The target is a DUF4183 domain-containing protein from Lysinibacillus.

Target sequence: MSIINHQSNLSKPFLSIPELNKNEQTLFKIPKKATIFEYYSVSDGYKKIFTNNDSLSGYGEQKIQDTENVSLYNLFINGVLQPSATYKIEDEKLILTTDDVPIKGSPIILQMILI

Starting antibody Fv, numbered sequentially along each chain: VH: EVQLQESGPSLVKPSQTLSLTCSVTGDSDYANAASWIRKFPGNKLEYMGYIDGNGRIYYHPSLKSRISITRDTSKNQHYLQLSSVTTEDTATYYCANGILEYWGEGTLVTVSA VL: DIVLTQSPATLSVTPGDSVSLSCRASQSVDFYLHWYQQKSHESPRLLIKYIPTLESGIPSRFSGSGSGTDFTLSINSVETEDFGMYFCQQDLEDPDTFGGGTKLEIK

The two are predicted to dock like this:
Amino acid sequence: MSIINHQSNLSKPFLSIPELNKNEQTLFKIPKKATIFEYYSVSDGYKKIFTNNDSLSGYGEQKIQDTENVSLYNLFINGVLQPSATYKIEDEKLILTTDDVPIKGSPIILQMILI
Amino acid sequence: EVQLQESGPSLVKPSQTLSLTCSVTGDSDYANAASWIRKFPGNKLEYMGYIDGNGRIYYHPSLKSRISITRDTSKNQHYLQLSSVTTEDTATYYCANGILEYWGEGTLVTVSA
Amino acid sequence: DIVLTQSPATLSVTPGDSVSLSCRASQSVDFYLHWYQQKSHESPRLLIKYIPTLESGIPSRFSGSGSGTDFTLSINSVETEDFGMYFCQQDLEDPDTFGGGTKLEIK
Repeated sequence: MSIINHQSNLSKPFLSIPELNKNEQTLFKIPKKATIFEYYSVSDGYKKIFTNNDSLSGYGEQKIQDTENVSLYNLFINGVLQPSATYKIEDEKLILTTDDVPIKGSPIILQMILI
Repeated sequence: EVQLQESGPSLVKPSQTLSLTCSVTGDSDYANAASWIRKFPGNKLEYMGYIDGNGRIYYHPSLKSRISITRDTSKNQHYLQLSSVTTEDTATYYCANGILEYWGEGTLVTVSA
Repeated sequence: DIVLTQSPATLSVTPGDSVSLSCRASQSVDFYLHWYQQKSHESPRLLIKYIPTLESGIPSRFSGSGSGTDFTLSINSVETEDFGMYFCQQDLEDPDTFGGGTKLEIK
């Protein structure tokens, strides 16, 4: 059972623009066994490396899990999903690879989806 | 570990420009951004402004006409200039990083004729 | 500007007492509220960042609570090293602002 397989076998495209082979949502079932952990932090306006010590308490999940334990990452900065090429996860660290630093006060949310 | 140190004159005459330097050592990743804060007699803290890691600058509106915050990333230094000072600018001046986790020792600046 | 009002202005306690310090914002600051300690002749020290998150290296007897406009710094079993000034600060909206402080002193 896999959440990630929906793009490899689409056959009924009613994609709105810009589209994709995803308009046939009845052919894609969301797996019921995905576990989601979320790491929350806030940008200070100068650093690009976020560690477990930068996590906000009160959400229960204060650990960044490495790639070997996670099927999929989604990174949101100020509510905007980031392309995977703009960051990497190593040694329990979220490392932004862009030239720019997120604006001070921007929420940083890393979703870790395990299947 | 990050260390910050303010330097500059401790006495400035009214109408002159106050110039302070913040030197950052220990971790160069923290050298690209700095905040300036001052503490008045009577324990009132005022956030004066900052320069972030992208070089964006914010000034407190009450100071906007008189303040300049700049940096020299090759020297890991940040600079505060406050022009046209009055005795009301007498305070302890601090530089700090990030969400103010790391503070300099502070330097008392007295504005007096 | 967001005004932060701290109360009481002075709090006199005996070591071992538990205390709560109040910070009230003039409008919601969500969780963008921070607490600092400043002892005599020292620089401010960050205790709580983005309520309720405890800064690394700060003793667990300190805790922060609240959201929106009403916030509390609690010290469970005050130690002699805890006496000094305590400030709250918001950084949700520019300009960043500080509360007027609460002095924690020995009774």

All structures, and the effect of every sequence change, come from computational prediction rather than measurement.

## Mutant 1

Heavy-chain aspartate 29 to glutamate and isoleucine 99 to valine accompany light-chain tyrosine 50 to aspartate. The original residues respectively graze target Tyr46, meet target Asp44, and cover target Val42 and Leu56. Binding is predicted to be greatly impaired, and the starting design remains the baseline. No reliable pose emerges; placing a charge against two hydrophobic side chains is one plausible cause.

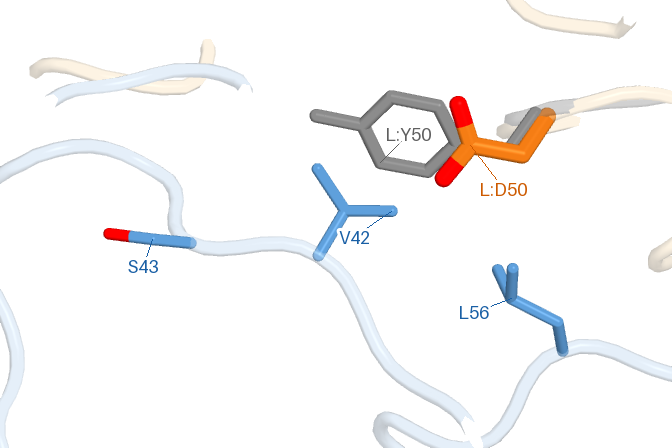
Light-chain tyrosine 50 to aspartate on the earlier pose, near target Val42, Ser43 and Leu56 (old side chain gray, new orange, target blue). In every panel, a dashed line is a polar contact in that particular model; the text follows the consensus of the predictions, so the two can differ.

## Mutant 2

Heavy-chain asparagine 32 to lysine and light-chain aspartate 30 to serine alter residues without steady target contacts, while light-chain aspartate 96 to glutamate alters a salt-bridge partner of target Lys104. The combination is predicted to improve binding and becomes the baseline. Only Glu96 touches the target, keeping the bridge. Its longer reach may help, but its contribution is not isolated.

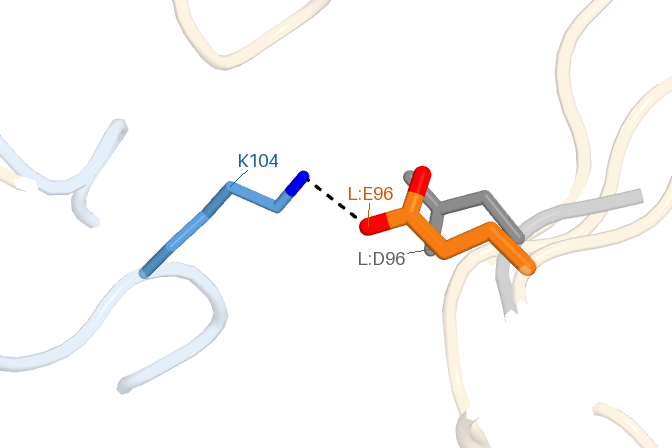
Light-chain aspartate 96 to glutamate beside target Lys104.

## Mutant 3

Light-chain threonine 53 to tryptophan replaces a residue that lies against target Leu56 and Ser57 and hydrogen-bonds to the Ser57 backbone. This is predicted to impair binding, so threonine stays. Tryptophan keeps those interactions, adds a bond to the target's Leu56 backbone and reaches Gly58 and Tyr59. The contacts therefore do not explain the loss.

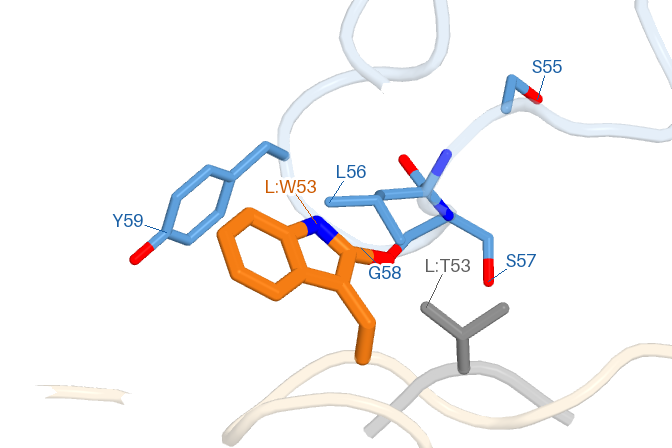
Light-chain threonine 53 to tryptophan beside target residues Ser55 to Tyr59.

## Mutant 4

Heavy-chain alanine 33 to serine joins light-chain tyrosine 32 to methionine and glutamate 96 to aspartate. Ala33 touches target Tyr46, Tyr32 rests on target Gly105 and bonds to its backbone, and Glu96 pairs with target Lys104. A severe impairment of binding is predicted, and the baseline stands. The pose is unresolved, though methionine's lack of a hydroxyl for the Gly105 bond may contribute.

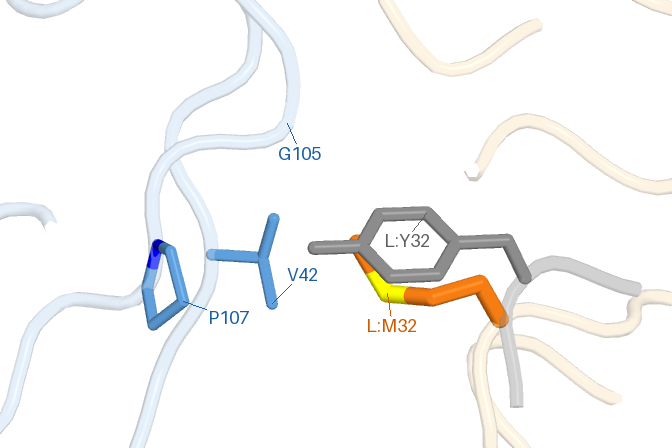
Light-chain tyrosine 32 to methionine near target Val42, Gly105 and Pro107.

## Mutant 5

The single substitution is light-chain proline 52 to isoleucine, in CDR-L2, where proline touches target Ser57. It is predicted to improve binding and is carried forward. Isoleucine lies against target Gly58 and Tyr59, and Tyr59 also gains packing from light-chain Phe31 and a backbone hydrogen bond with light-chain Tyr50. A longer hydrophobic side chain and a less constrained backbone probably help the two loops meet.

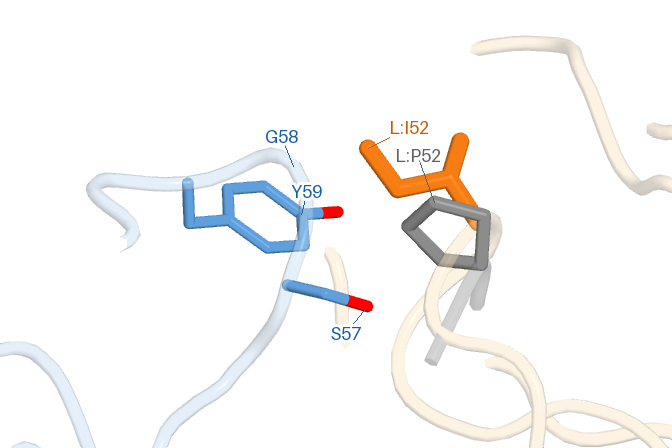
Light-chain proline 52 to isoleucine beside target Ser57, Gly58 and Tyr59.

## Mutant 6

Heavy-chain tyrosine 30 to proline is combined with light-chain tyrosine 32 to valine and isoleucine 51 to threonine. The old residues respectively contact target Tyr46, bond to Gly105 and brush Tyr59. Predicted binding is greatly impaired, and none is kept. Pro30 scarcely reaches Tyr46, Val32 and Thr51 lack steady contacts, and light-chain Phe31 leaves target Val42. Removing two aromatic rings likely loosens the fit.

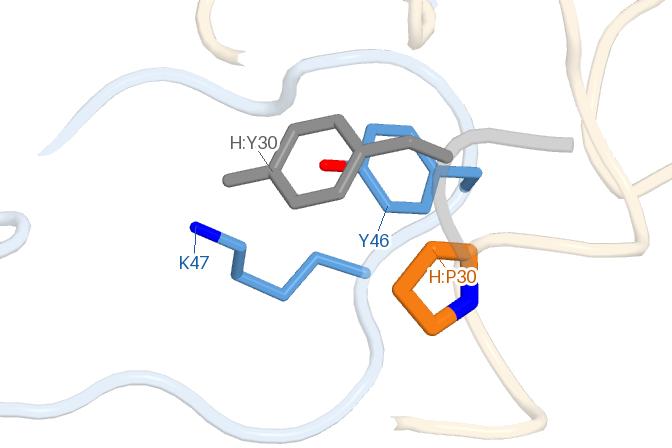
Heavy-chain tyrosine 30 to proline near target Tyr46 and Lys47.

## Mutant 7

Heavy-chain glutamate 101 to glutamine neutralizes a CDR-H3 residue with no steady target contact. Predicted binding is essentially unchanged, as is the baseline. Glutamine also stays clear of the target, suggesting that this charge matters little.

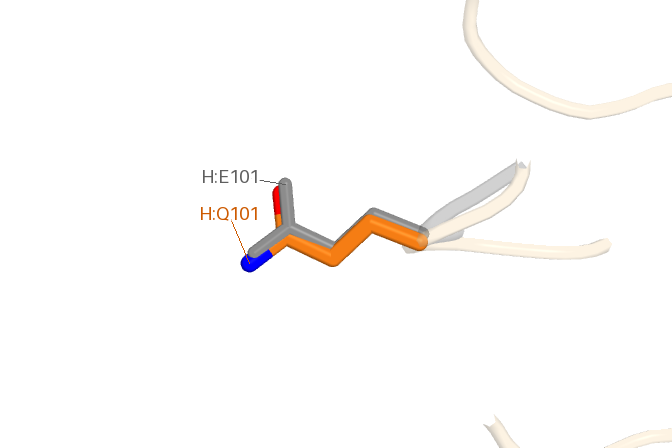
Heavy-chain glutamate 101 to glutamine, with no target residue close enough to draw.

## Mutant 8

Heavy-chain aspartate 29 to glutamine and isoleucine 99 to leucine come with light-chain tyrosine 32 to isoleucine. Asp29 contacts target Tyr46, Ile99 target Asp44 and Lys104, and Tyr32 target Gly105. The set is predicted to impair binding sharply and is dropped. Both heavy-chain replacements keep their partners, whereas Ile32 loses Gly105, making it the likeliest cause. Despite gains elsewhere, heavy-chain Tyr30 and Ala33 leave target Tyr46, and light-chain Phe31 leaves target Val42.

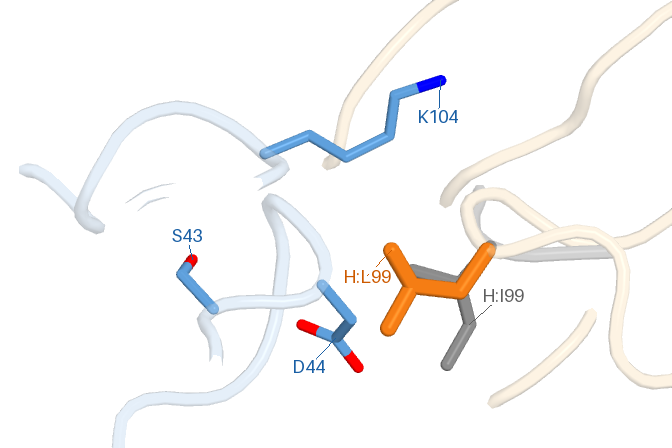
Heavy-chain isoleucine 99 to leucine near target Ser43, Asp44 and Lys104.

## Mutant 9

Heavy-chain aspartate 29 to glutamine and asparagine 97 to tryptophan change residues that respectively touch and graze target Tyr46; light-chain isoleucine 52 to tyrosine changes one against target Gly58 and Tyr59. Impaired binding is predicted, leaving the baseline in place. Trp97 meets Tyr46, but Gln29 does not, and Tyr52 keeps only Tyr59. Heavy-chain Gly98 and Ile99 lose target Lys104, perhaps because tryptophan displaces CDR-H3.

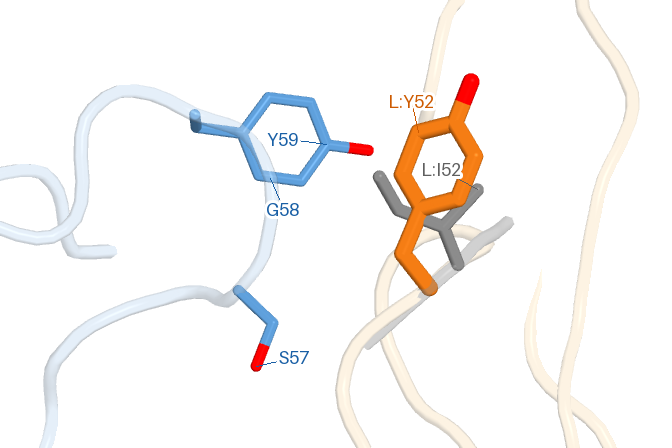
Light-chain isoleucine 52 to tyrosine beside target Ser57, Gly58 and Tyr59.

## Mutant 10

Heavy-chain tyrosine 50 to methionine and arginine 56 to phenylalanine accompany light-chain isoleucine 52 to leucine. The originals respectively flank target Lys104, skim Ile103, and meet Gly58 and Tyr59. Predicted binding stays about level, and the baseline is retained. Met50 keeps Lys104 and Leu52 keeps Tyr59, which may suffice, although Phe56 makes no steady contact and heavy-chain Tyr47 loses its bond to Lys104.

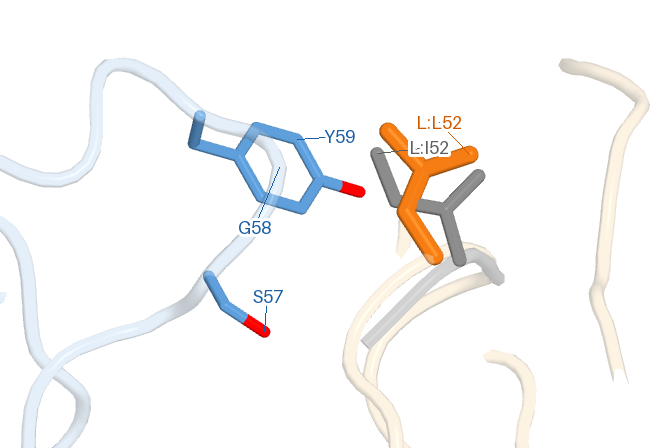
Light-chain isoleucine 52 to leucine beside target Ser57, Gly58 and Tyr59.

## Mutant 11

The light-chain substitutions are tyrosine 32 to serine, threonine 53 to asparagine and glutamate 96 to proline, at residues bonded to target Gly105, Ser57 and Lys104, respectively. They are predicted to impair binding heavily and are discarded. No dependable pose remains, but proline cannot form the salt bridge, and serine is probably too short to replace tyrosine.

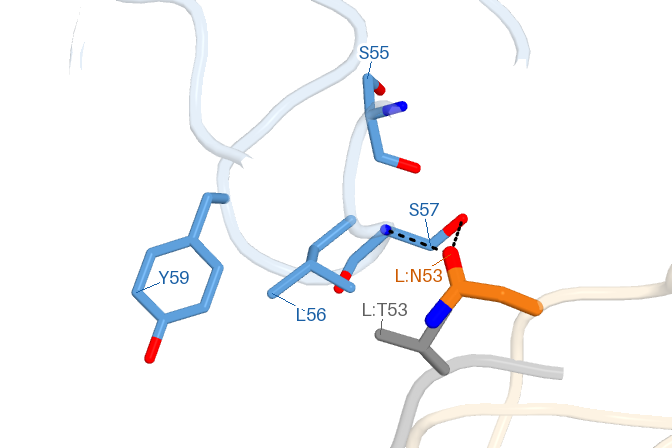
Light-chain threonine 53 to asparagine near target Ser55, Leu56, Ser57 and Tyr59.

## Mutant 12

Heavy-chain tyrosine 30 to phenylalanine joins light-chain tyrosine 50 to valine and leucine 54 to isoleucine. Tyr30 touches target Tyr46, Tyr50 engages target Val42, Leu56 and Tyr59, and Leu54 brushes target Ser57. The prediction is greatly impaired binding, so the baseline holds. The pose is uncertain; valine, the least conservative replacement, may be too small to span Val42 and Leu56.

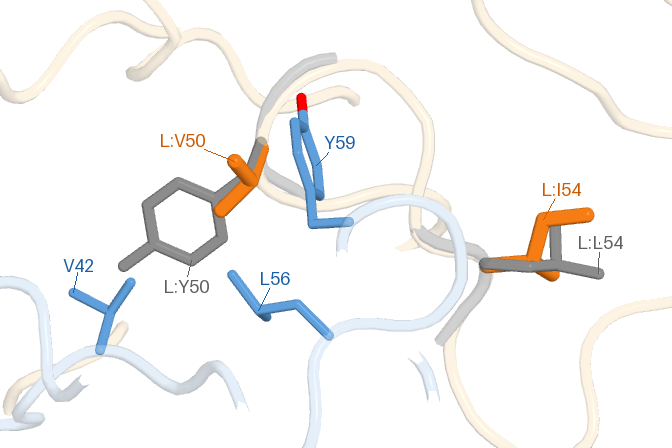
Light-chain tyrosine 50 to valine and leucine 54 to isoleucine on the earlier pose, near target Val42, Leu56 and Tyr59.

## Mutant 13

Light-chain leucine 92 to phenylalanine enlarges a CDR-L3 residue lacking steady target contacts. It has little effect on predicted binding and is not adopted. The ring likewise finds no partner, so its added surface apparently goes unused.

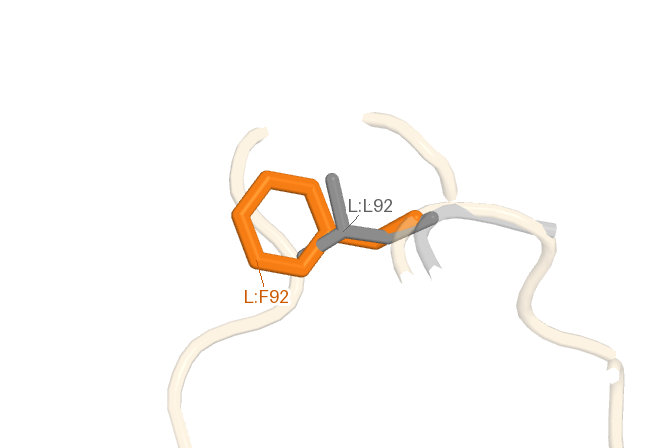
Light-chain leucine 92 to phenylalanine, with no target residue close enough to draw.

## Mutant 14

Heavy-chain asparagine 54 to serine comes with light-chain tyrosine 32 to isoleucine and isoleucine 52 to valine. Asn54 lies on target Asp100 and Val101, bonding to the latter's backbone; Tyr32 holds target Gly105, and Ile52 target Gly58 and Tyr59. Binding is predicted to be strongly impaired, and the baseline persists. Ser54 keeps only the bond, Val52 only Tyr59, and Ile32 nothing steady. A new salt bridge from light-chain Asp91 to target Lys104 apparently cannot compensate.

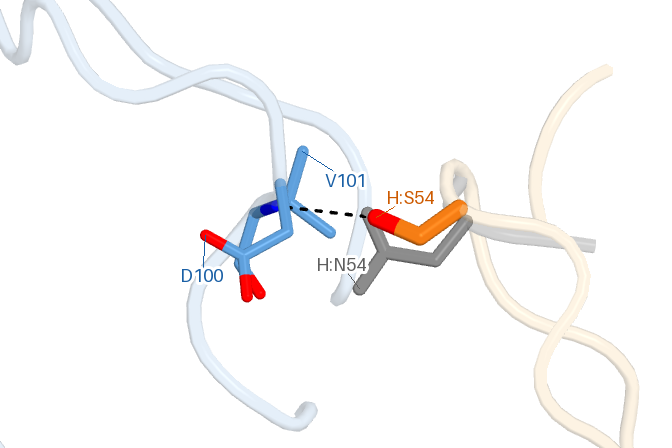
Heavy-chain asparagine 54 to serine beside target Asp100 and Val101.

## Mutant 15

Heavy-chain aspartate 29 to serine and tyrosine 30 to phenylalanine alter two neighbors of target Tyr46, while light-chain threonine 53 to methionine alters a partner of target Leu56 and Ser57. Together they are predicted to impair binding and are set aside. Phe30 keeps Tyr46, but Ser29 hardly reaches it, and Met53 touches Leu56 without bonding to Ser57. Either loss could contribute.

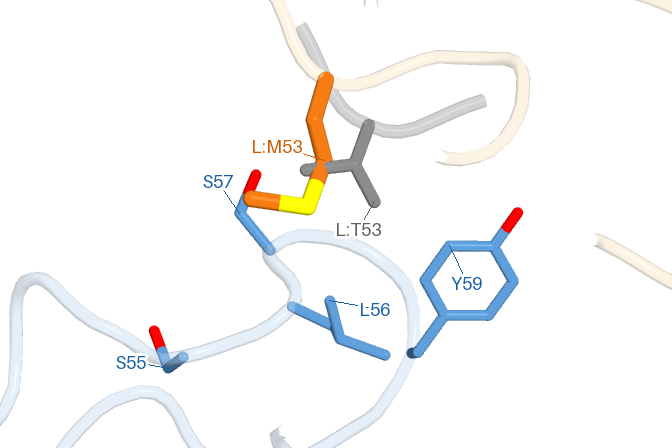
Light-chain threonine 53 to methionine near target Ser55, Leu56, Ser57 and Tyr59.

## Mutant 16

Light-chain tyrosine 50 to serine removes the ring covering target Val42 and Leu56. This alone is predicted to impair binding greatly, so tyrosine stays. The backbone bond to target Tyr59 survives, but the hydrophobic packing disappears, the pose shifts and light-chain Phe31 leaves Tyr59. The ring appears to anchor this side of the interface, consistent with the aspartate and valine mutants.

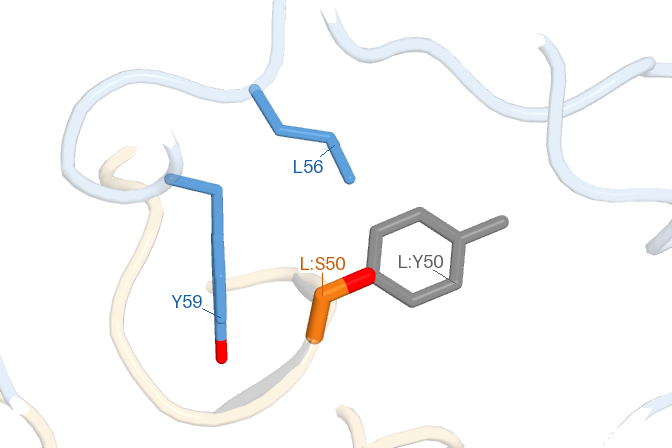
Light-chain tyrosine 50 to serine near target Leu56 and Tyr59, with the old binder laid onto the new pose.

## Mutant 17

Heavy-chain tyrosine 30 to glutamate and tyrosine 50 to phenylalanine affect contacts with target Tyr46 and Lys104, respectively; light-chain tyrosine 50 to aspartate affects the patch at target Val42 and Leu56. A large impairment of binding is predicted, and the baseline is kept. No credible pose results, and losing the light-chain ring could by itself explain the decline.

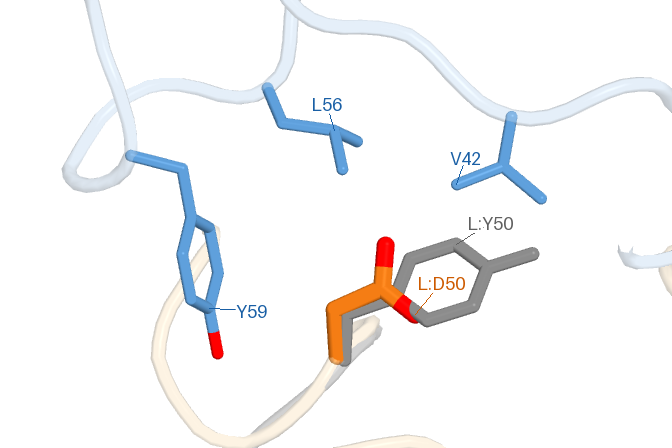
Light-chain tyrosine 50 to aspartate on the earlier pose, near target Val42, Leu56 and Tyr59.

## Mutant 18

Heavy-chain glycine 98 to valine replaces a residue whose backbone bonds to target Lys104. Light-chain aspartate 91 to serine and glutamate 93 to glutamine neutralize residues without steady contacts. The trio is predicted to improve binding and becomes the baseline. Val98 now packs against Lys104, while heavy-chain Ile99 leaves it; heavy-chain Asp29 gains a hydrogen bond to target Tyr46 as heavy-chain Tyr30 withdraws. Covering the lysine's aliphatic stem may help, though the charge changes could also contribute.

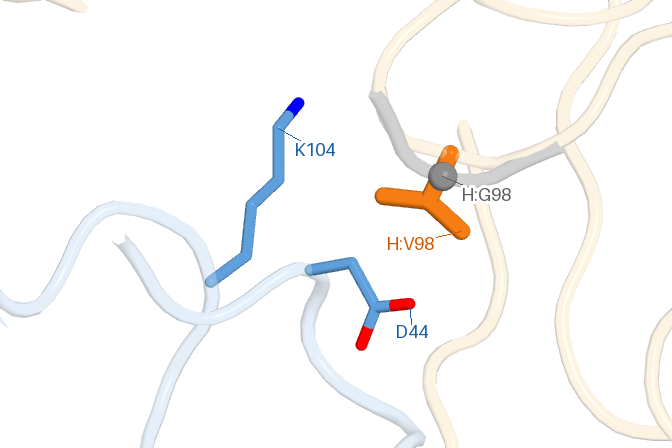
Heavy-chain glycine 98 to valine near target Asp44 and Lys104.

## Final design

The best design carries the substitutions of mutants 2, 5 and 18. Its predicted binding is greatly improved over the start, with moderate confidence in the modelled interface.

Final sequence: VH: EVQLQESGPSLVKPSQTLSLTCSVTGDSDYAKAASWIRKFPGNKLEYMGYIDGNGRIYYHPSLKSRISITRDTSKNQHYLQLSSVTTEDTATYYCANVILEYWGEGTLVTVSA VL: DIVLTQSPATLSVTPGDSVSLSCRASQSVSFYLHWYQQKSHESPRLLIKYIITLESGIPSRFSGSGSGTDFTLSINSVETEDFGMYFCQQSLQDPETFGGGTKLEIK

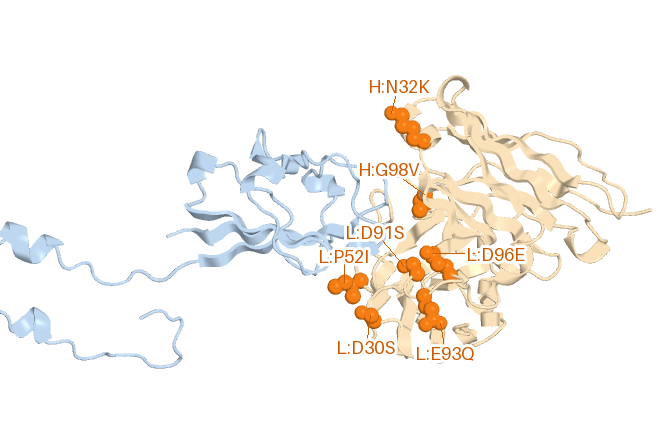
The final complex, with the target pale blue, the binder pale orange and side chains differing from the start as orange spheres.

The predictions favor an aromatic ring at light-chain 50 over target Val42 and Leu56, and tyrosine at light-chain 32 against target Gly105. Every mutant replacing either is far poorer, although only position 50 is tested alone. Along the target's Leu56 to Tyr59 loop, they favor threonine at light-chain 53 and a medium-sized hydrophobic residue at 52, isoleucine or possibly leucine.

Target Lys104 appears to suit a carboxylate at light-chain 96, with nonpolar packing from heavy-chain 50 and 98. Heavy-chain Asp29, Lys32 and Ala33 surround target Tyr46, while heavy-chain Asn54 bonds to the backbone of target Val101. The predictions argue against small or charged residues at light-chain 50, tryptophan at light-chain 53, and trading the hydrogen-bonding ring of light-chain Tyr32 for a smaller side chain.